Minibinder design against an NlpC family hydrolase

The target is a cell wall-associated NlpC family hydrolase from Streptosporangiaceae, possibly one domain of a larger protein. The binder is a helical minibinder of 86 residues.

Target sequence: MARQKVKARKAVSVAKNQVGDPYRYGATGPGSFDCSGLVQYAWKKAGVKLPRVAASQFARIRNKVSWRNLQPGDLMFFRGLGHVGMYVGKGKMVHSPRTGERVRIDKLGGWRRASFVGAVRPGM

Starting binder sequence: MARFTDEQALELLRLLARFSEAEIYRMMKREFGPRMSDRDANEFFDILDKVDFDPNSPEFREFARFVNRYAGPFARLQRALERALQ

Computed backbone of the complex, before any changes:
């Protein structure tokens, strides 16, 4: 538990440090990322290996997390399992959103909540 | 004079939450054709990333304004989304 929180704090810090880096399909860093590549990179720096693609990350990380129980470092998945971001607390997510955009922190609004499929907690 | 009322825009927003971003993008390309540039599509998804269901919020007003800028195409998109759920 305490060890997971230390790793999650590291993963959050690494992900936040990539804010401004461009989205690139297939990229896993450094310097550019797709959605699952960003979270994979951040957790790798925290010592936790994640699957490469978002759907596999959701399927293979056993500790599922509800919206109400989100903690910083949790991976959030949305309709279609084609998009993933990392919860950073206070209703915010860091993610690499799409081609033409850059890694950024977004406040999670009602549409994101309504499209939310589930979350997972790596490093358990 | 916007084509979508706030209630109609809320209905569209609820409907959009039933589909993945990729599905929405494909249907937008089909229904909008060349009228919606890649930049416009990115703007729309950026709006969706932050929008709330509260019509009094600035985020919802931005969504409603964007939808009404393209009211005809969004009406066609809504019908396509409804058909896809049938």
């Amino acid at each position: 538990m305490a060890r997971q929180k230390v790793k999650a704090r590291k993963a959050v810090s690494v992900a936040k440090n990539q804010v401004g880096d461009p989205y690139r399909y297939g990229a896993t860093g450094p310097g550019s990322f797709d959605c699952s590549g960003l979270v994979q990179y951040a957790w790798k720096k925290a010592g936790v290996k994640l699957p490469r693609v978002a759907a596999s990350q959701f399927a293979r990380i056993r500790n599922k997390v509800s919206w109400r129980n989100l903690q910083p470092g949790d991976l959030m998945f949305f309709r279609g399992l084609g998009h993933v971001g990392m919860y950073v607390g206070k209703g915010k997510m860091v993610h690499s959103p799409r081609t033409g955009e850059r890694v950024r922190i977004d406040k999670l609004g009602g549409w994101r909540r309504a499209s939310f499929v589930g979350a997972v907690r790596p490093g358990m | 004079m916007a084509r979508f009322t706030d209630e109609q825009a809320l209905e569209l927003l609820r409907l959009l939450a039933r589909f993945s971003e990729a599905e929405i993008y494909r249907m937008m390309k089909r229904e909008f054709g060349p009228r919606m540039s890649d930049r416009d599509a990115n703007e729309f998804f950026d709006i969706l990333d932050k929008v709330d269901f509260d019509p009094n919020s600035p985020e919802f007003r931005e969504f409603a304004r964007f939808v009404n800028r393209y009211a005809g195409p969004f009406a066609r998109l809504q019908r396509a989304l409804e058909r896809a759920l049938q």

The target site comprises loops around R79 and R98, strand residues including R104 and D106, and a helical stretch containing G110, W111, R112, A114 and S115. Every structure and binding effect here is computed from modeled interfaces, and none is measured. Each design applies several swaps to the best binder so far, called the working design.

1. The modeled complex suggests that N42Y, D46E and F53R greatly loosen binding relative to the starting binder. In that binder, N42 hydrogen-bonds to the backbone of target T99, D46 forms salt bridges with target R98 and R104, and F53 rests against target G110, W111 and A114. The variant cannot be placed reliably. Replacing a hydrophobic ring with a positive charge near this arginine-rich site may contribute.

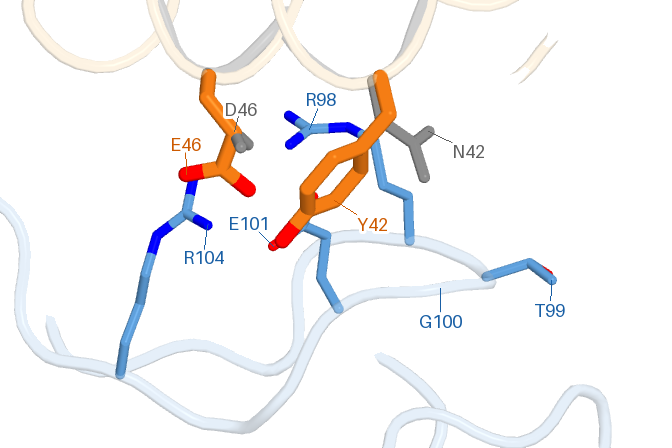
N42Y and D46E on the earlier pose near target R98, T99 and R104, with old side chains gray, new ones orange and target residues blue. These views use one predicted model apiece and draw its polar contacts as dashes; a bond that most other predictions lack is treated as absent in the text.

2. Set against the working design, the R18S, D49A, K50N variant is predicted to bind much more weakly. Positions 18 and 50 only graze the target before and after. D49, however, pairs with target R98, R104 and R112, and alanine forfeits those salt bridges. Losing this well-placed acid is the likeliest cause.

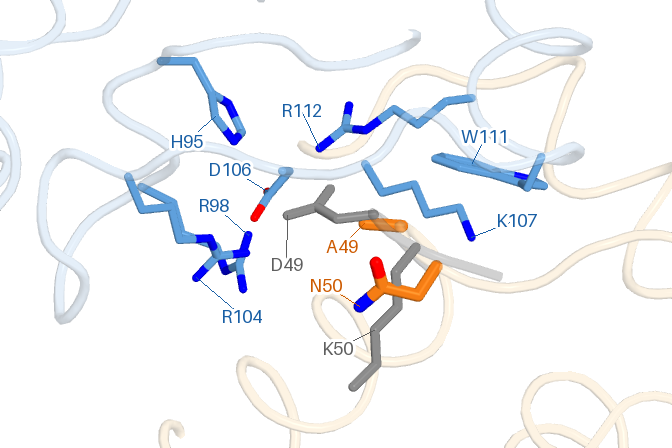
D49A and K50N with target R98, R104, D106 and R112.

3. L13V, F19L and E21A in the binder are expected to weaken binding sharply. L13 lies against target W111, F19 skims target R79, and E21 forms a salt bridge with target R98. No dependable pose emerges. Valine shortens the reach toward the tryptophan and alanine removes the charge, so either could matter.

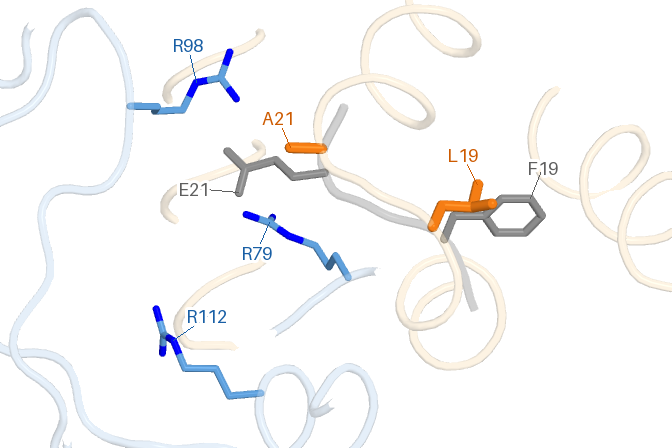
E21A and F19L with target R79, R98 and R112.

4. Modeling indicates that L16K, E21D, N42D and V51I loosen binding considerably. The variant's placement is uncertain. Aspartate retains the charge of E21 but may fall short of target R98, while K16 brings a charge near target W111. V51 is a loop residue whose backbone hydrogen-bonds to target G110 and W111, an arrangement that a larger side chain might disturb.

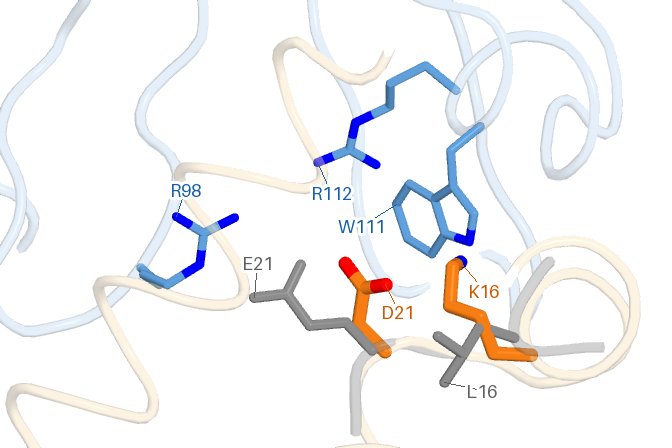
E21D and L16K on the earlier pose, with target R98, W111 and R112.

5. Compared with the working design, the A41F, F45M, K50Q variant is predicted to bind more tightly. All these swaps lie in helix 3. Flexible M45 preserves the contact with target R98 and also reaches W111. Where K50 only brushed target K107 and G109, Q50 hydrogen-bonds to target D106. Position 41 stays off the interface, and binder A17 gains contact with target W111. Fuller packing and the new hydrogen bond plausibly help, though neither is isolated. This becomes the working design.

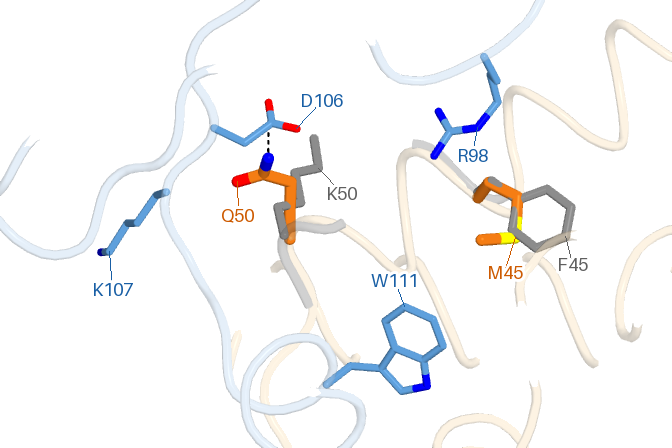
K50Q and F45M with target R98, D106, K107 and W111.

6. F19D, S20W and Q50K, in the binder's first connecting loop and helix 3, are computed to weaken binding greatly. F19 and S20 sit at the edge of the interface near target R79, and Q50K removes the glutamine that bonds to target D106. The model finds no trustworthy pose. Trading a ring for a charge and a small residue for a bulky one may reshape the loop.

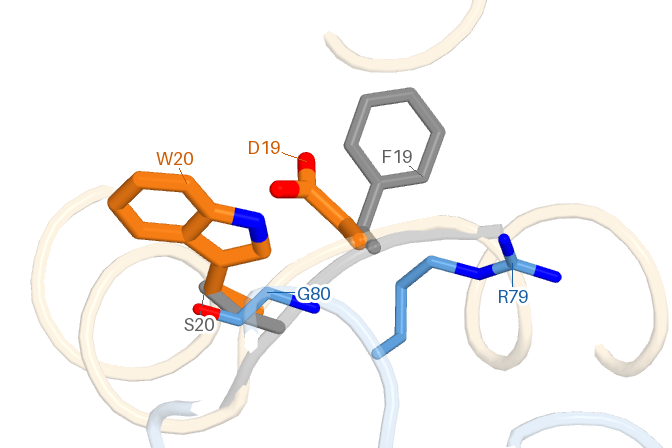
S20W and F19D with target R79 and G80.

7. The modeled complex suggests that A2R, D40S, Q50V and Q78R tighten binding. V50 replaces the hydrogen bond to target D106 with packing against the same residue, so that bond appears dispensable. Positions 2, 40 and 78 have no persistent target contact before or after, and the contacts do not clearly explain the gain. All four swaps enter the working design.

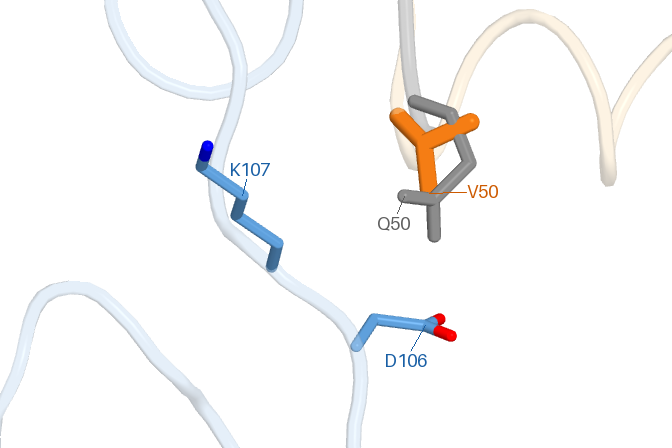
Q50V with target D106 and K107.

8. Next to this working design, the R18D, L48F, V51W, D52Y variant is predicted to bind far more weakly. R18D removes a positive charge near target R79, which might be welcome alone. However, L48 and V51 fit against target W111, and D52 hydrogen-bonds to the backbone of target G110. With aromatic rings at all these positions, the complex is not reliably modeled, possibly because of crowding.

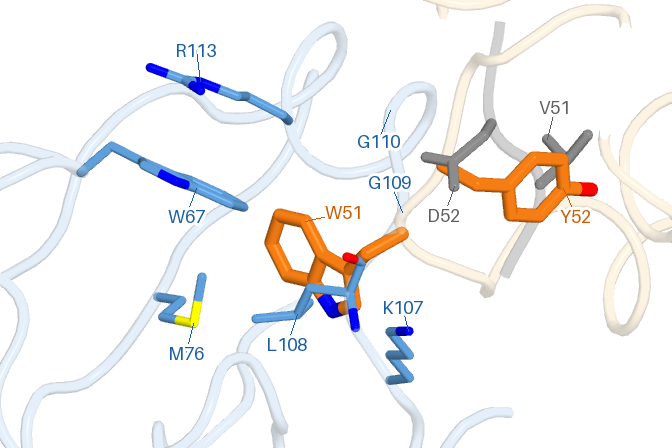
V51W and D52Y on the earlier pose, with target K107, G109 and G110.

9. S20M, N42Y, D46E and V51H in the binder are expected to reduce affinity substantially. As in design 1, which shares N42Y and D46E, no clear pose results. That pair may disrupt the fit around target R98 and T99, although a polar ring replacing V51 beside target W111 is also suspect.

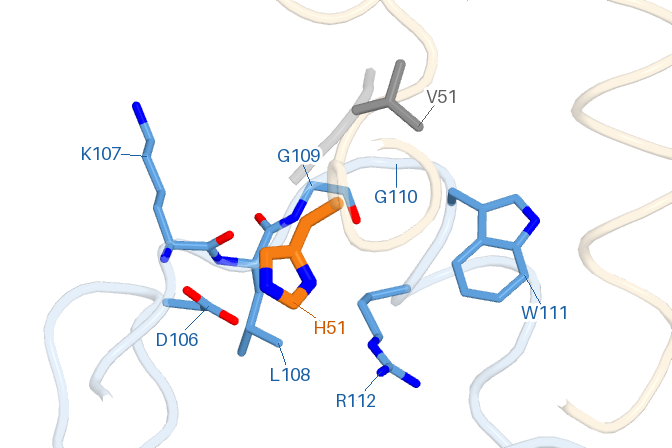
V51H on the earlier pose, with target G110, W111 and R112.

10. The model suggests that F19Y, E21D, N42W and M45Y loosen binding markedly. E21, N42 and M45 all lie against target R98, so the swaps shorten its acidic partner while adding large rings around it. This could spoil the fit, but the new contacts are too uncertain to tell.

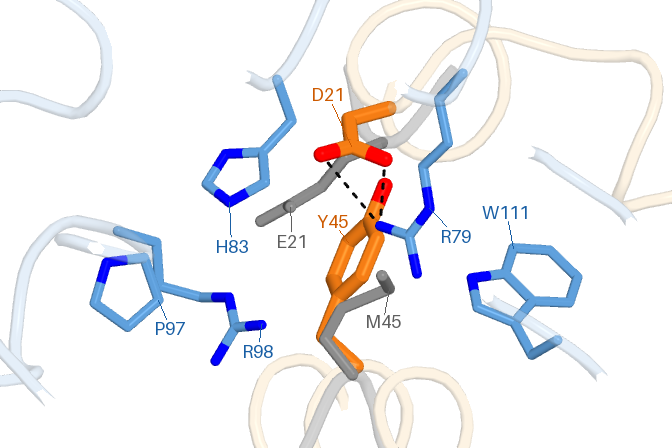
E21D and M45Y with target R79, R98 and W111.

11. Relative to the working design, the A17P, S20L, M45Y variant is predicted to bind much less tightly. Y45 still touches target R98 and W111, and L20 now leans on target R79. P17 stays against target W111, A114 and S115 but lacks the backbone hydrogen bond from A17 to target R79. Binder L13 also loses its backbone bond to target W111, and binder E21 its packing against target R98. Proline may distort the end of helix 1.

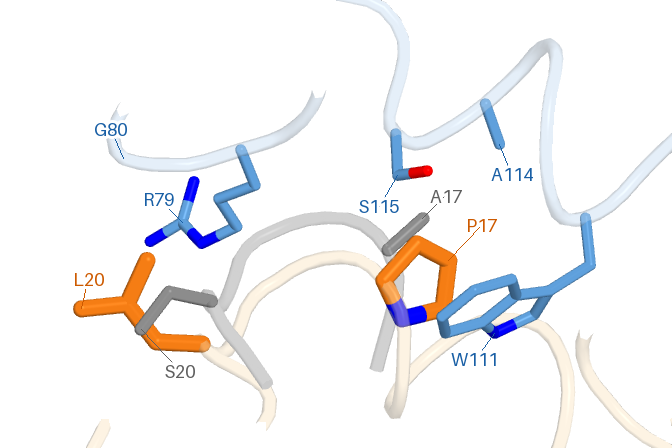
A17P and S20L with target R79, W111, A114 and S115.

12. L13Y, A17K and F19L, in and just beyond helix 1, are computed to weaken binding severely. L13 and A17 form a compact nonpolar surface against target W111. A larger ring and a long, charged side chain probably suit it poorly, although no pose is firm enough to confirm this.

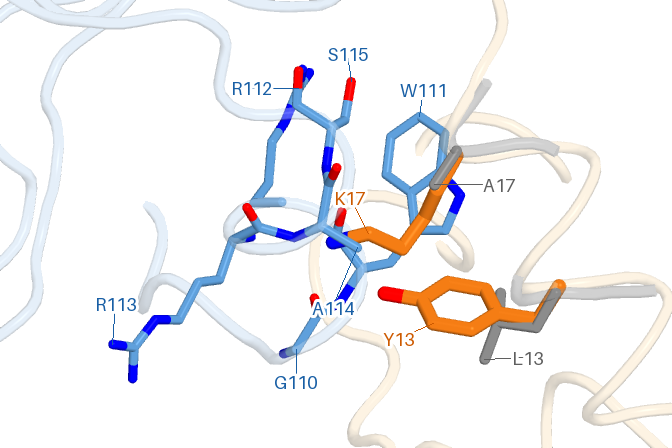
A17K and L13Y on the earlier pose, with target W111, A114 and S115.

13. The modeled complex suggests that A17G, R18F, L48A and F53Y greatly loosen binding. The binder adopts a different pose. F18 meets target F78, R79 and S115, and A48 gains a backbone bond to target W111. However, G17 bonds to target R112 instead of R79 and loses the alanine's packing, while Y53 retains target A114 but loses G110 and W111. The new contacts apparently do not compensate.

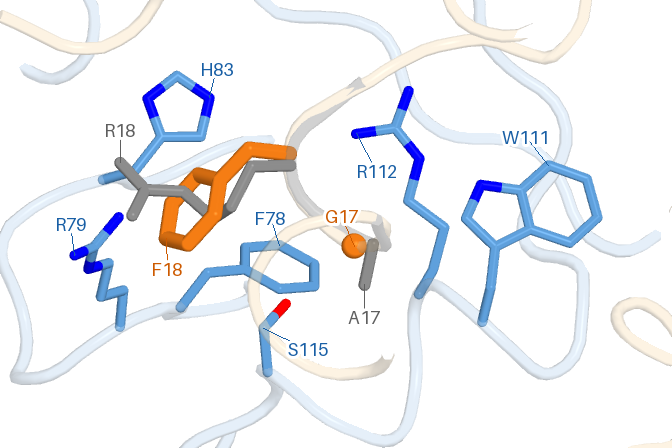
A17G and R18F, with the old binder laid onto the new pose, near target F78, R79 and R112.

14. Against the working design, the L16F, A17F, D49Y, D52E variant is predicted to bind far less well. It has no convincing placement. Tyrosine cannot reproduce the salt bridges of D49, echoing design 2. The added rings in helix 1 and the longer acid at position 52, which normally bonds to target G110, may compound the loss.

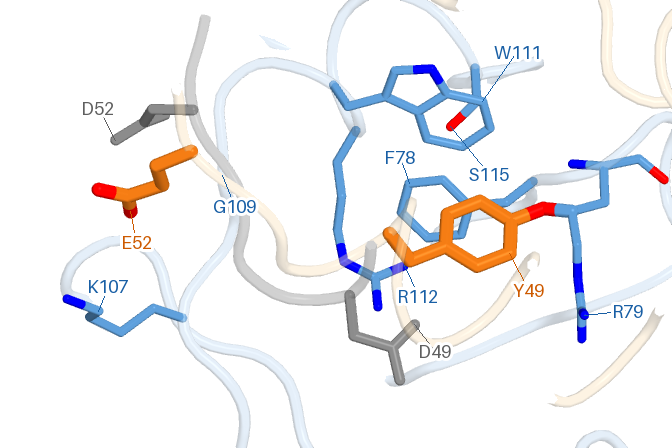
D49Y and D52E with target K107, G109, W111 and R112.

15. L16M, A17L and D49E in the binder are expected to weaken binding considerably. M16 remains peripheral. E49 keeps its salt bridges to target R98 and R112 and gains a backbone bond to target G109, but loses target R104. L17 preserves the alanine's packing, yet the backbone bonds from positions 17 and 13 to target R79 and W111 disappear. Side-chain length seems to matter even when the chemistry is conserved.

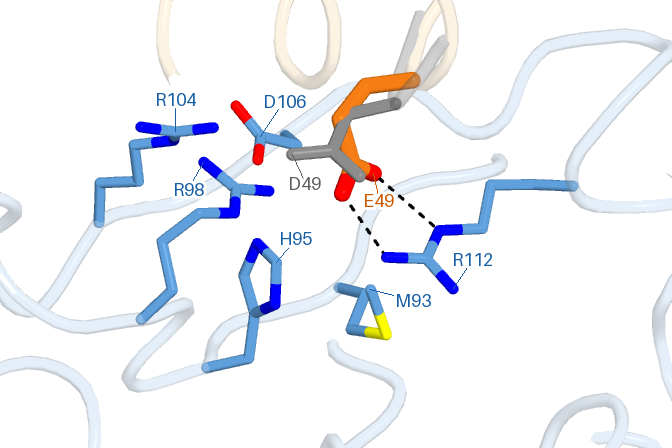
D49E with target R98, R104, D106 and R112.

16. Modeling indicates that R18Q, F19E, E21Y and M45Q loosen binding greatly. The pose is unresolved. E21Y removes a salt bridge to target R98, and M45Q puts a polar amide against target W111. Either could outweigh any benefit from removing the positive charge of R18 near target R79.

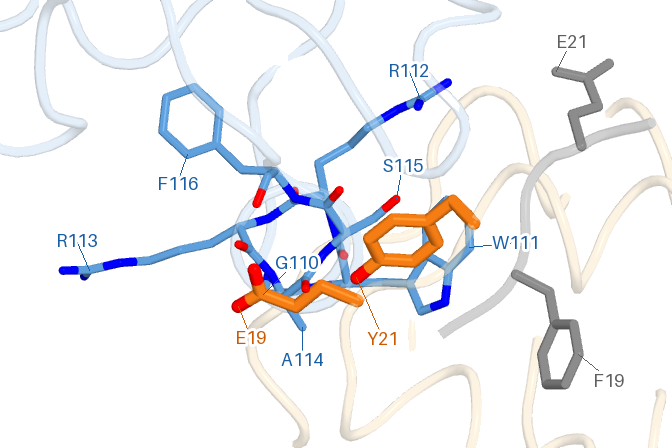
E21Y and F19E on the earlier pose, with target W111, R112 and S115.

17. Compared with the working design, the A17F, L48I, V50A, F53Q variant is predicted to bind much more weakly. Binder A17, L48 and F53 all contact target W111, and V50 rests against target D106. The variant does not settle into a credible pose, perhaps because the nonpolar surface around the tryptophan changes in both shape and polarity.

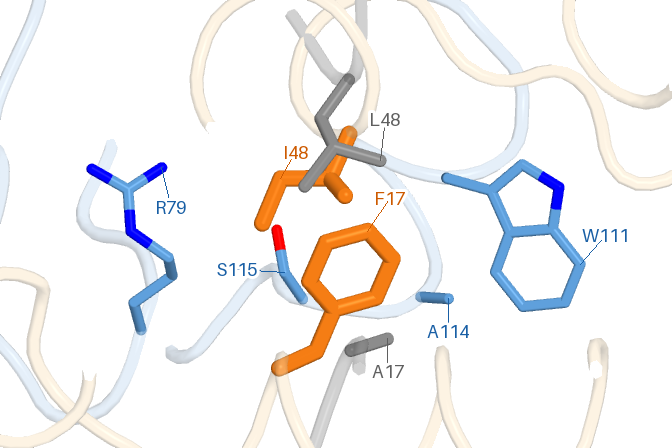
A17F and L48I with target R79, W111, A114 and S115.

18. L16E, A17L, N42Y and D46A in the binder are computed to weaken binding sharply. Y42 lies along target R98, T99 and G100 without the asparagine's hydrogen bond, and A46 loses the salt bridges to target R98 and R104. E16 only skims target R79. As in design 15, the backbone bonds from positions 13 and 17 vanish, although binder F19 gains one to target R79. The lost polar contacts probably account for the decline.

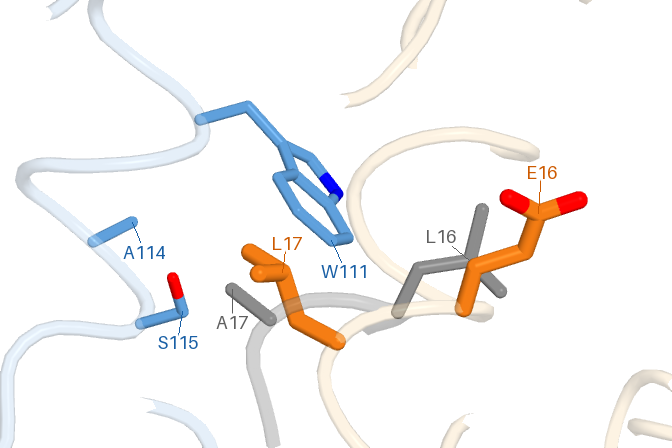
A17L and L16E with target W111, A114 and S115.

Design 7 is the best overall. It differs from the start by A2R, D40S, A41F, F45M, K50V and Q78R, and is predicted to bind more tightly through a confidently modeled interface.

Final binder sequence: MRRFTDEQALELLRLLARFSEAEIYRMMKREFGPRMSDRSFNEFMDILDVVDFDPNSPEFREFARFVNRYAGPFARLRRALERALQ

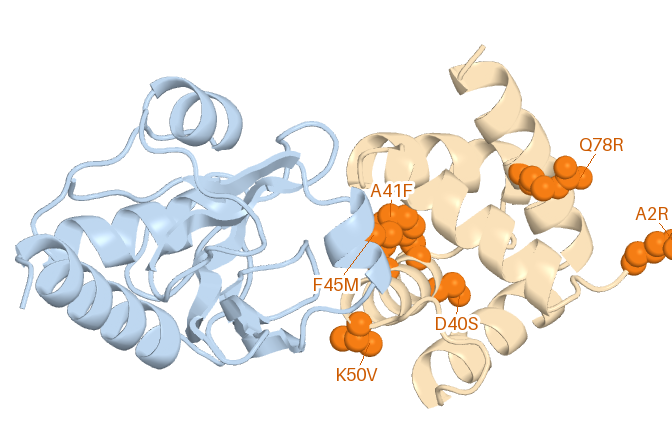
The whole final complex, with the target pale blue, the binder pale orange and side chains that differ from the start as orange spheres.

Because swaps always come in groups, preferences at individual positions remain inferences. The predictions favor a binder that meets the target's arginines with acids of the appropriate length: E21 for R98, D46 for R98 and R104, and D49 for R98, R104 and R112. They also favor a close nonpolar fit around target W111, supplied by binder L13, A17, M45, L48, V51 and F53. Hydrogen bonds appear to position these surfaces, linking binder N42 to target T99, binder V51 and D52 to the target backbone around G110, and the binder backbone at 13 and 17 to target W111 and R79.

Position 50 accommodates glutamine or valine beside target D106, and methionine is the favored residue at 45. The predictions argue against removing or resizing the arginine-facing acids, replacing A17 with either glycine or a larger residue, putting aromatic rings at 42 or 51, and adding bulk or polarity around target W111.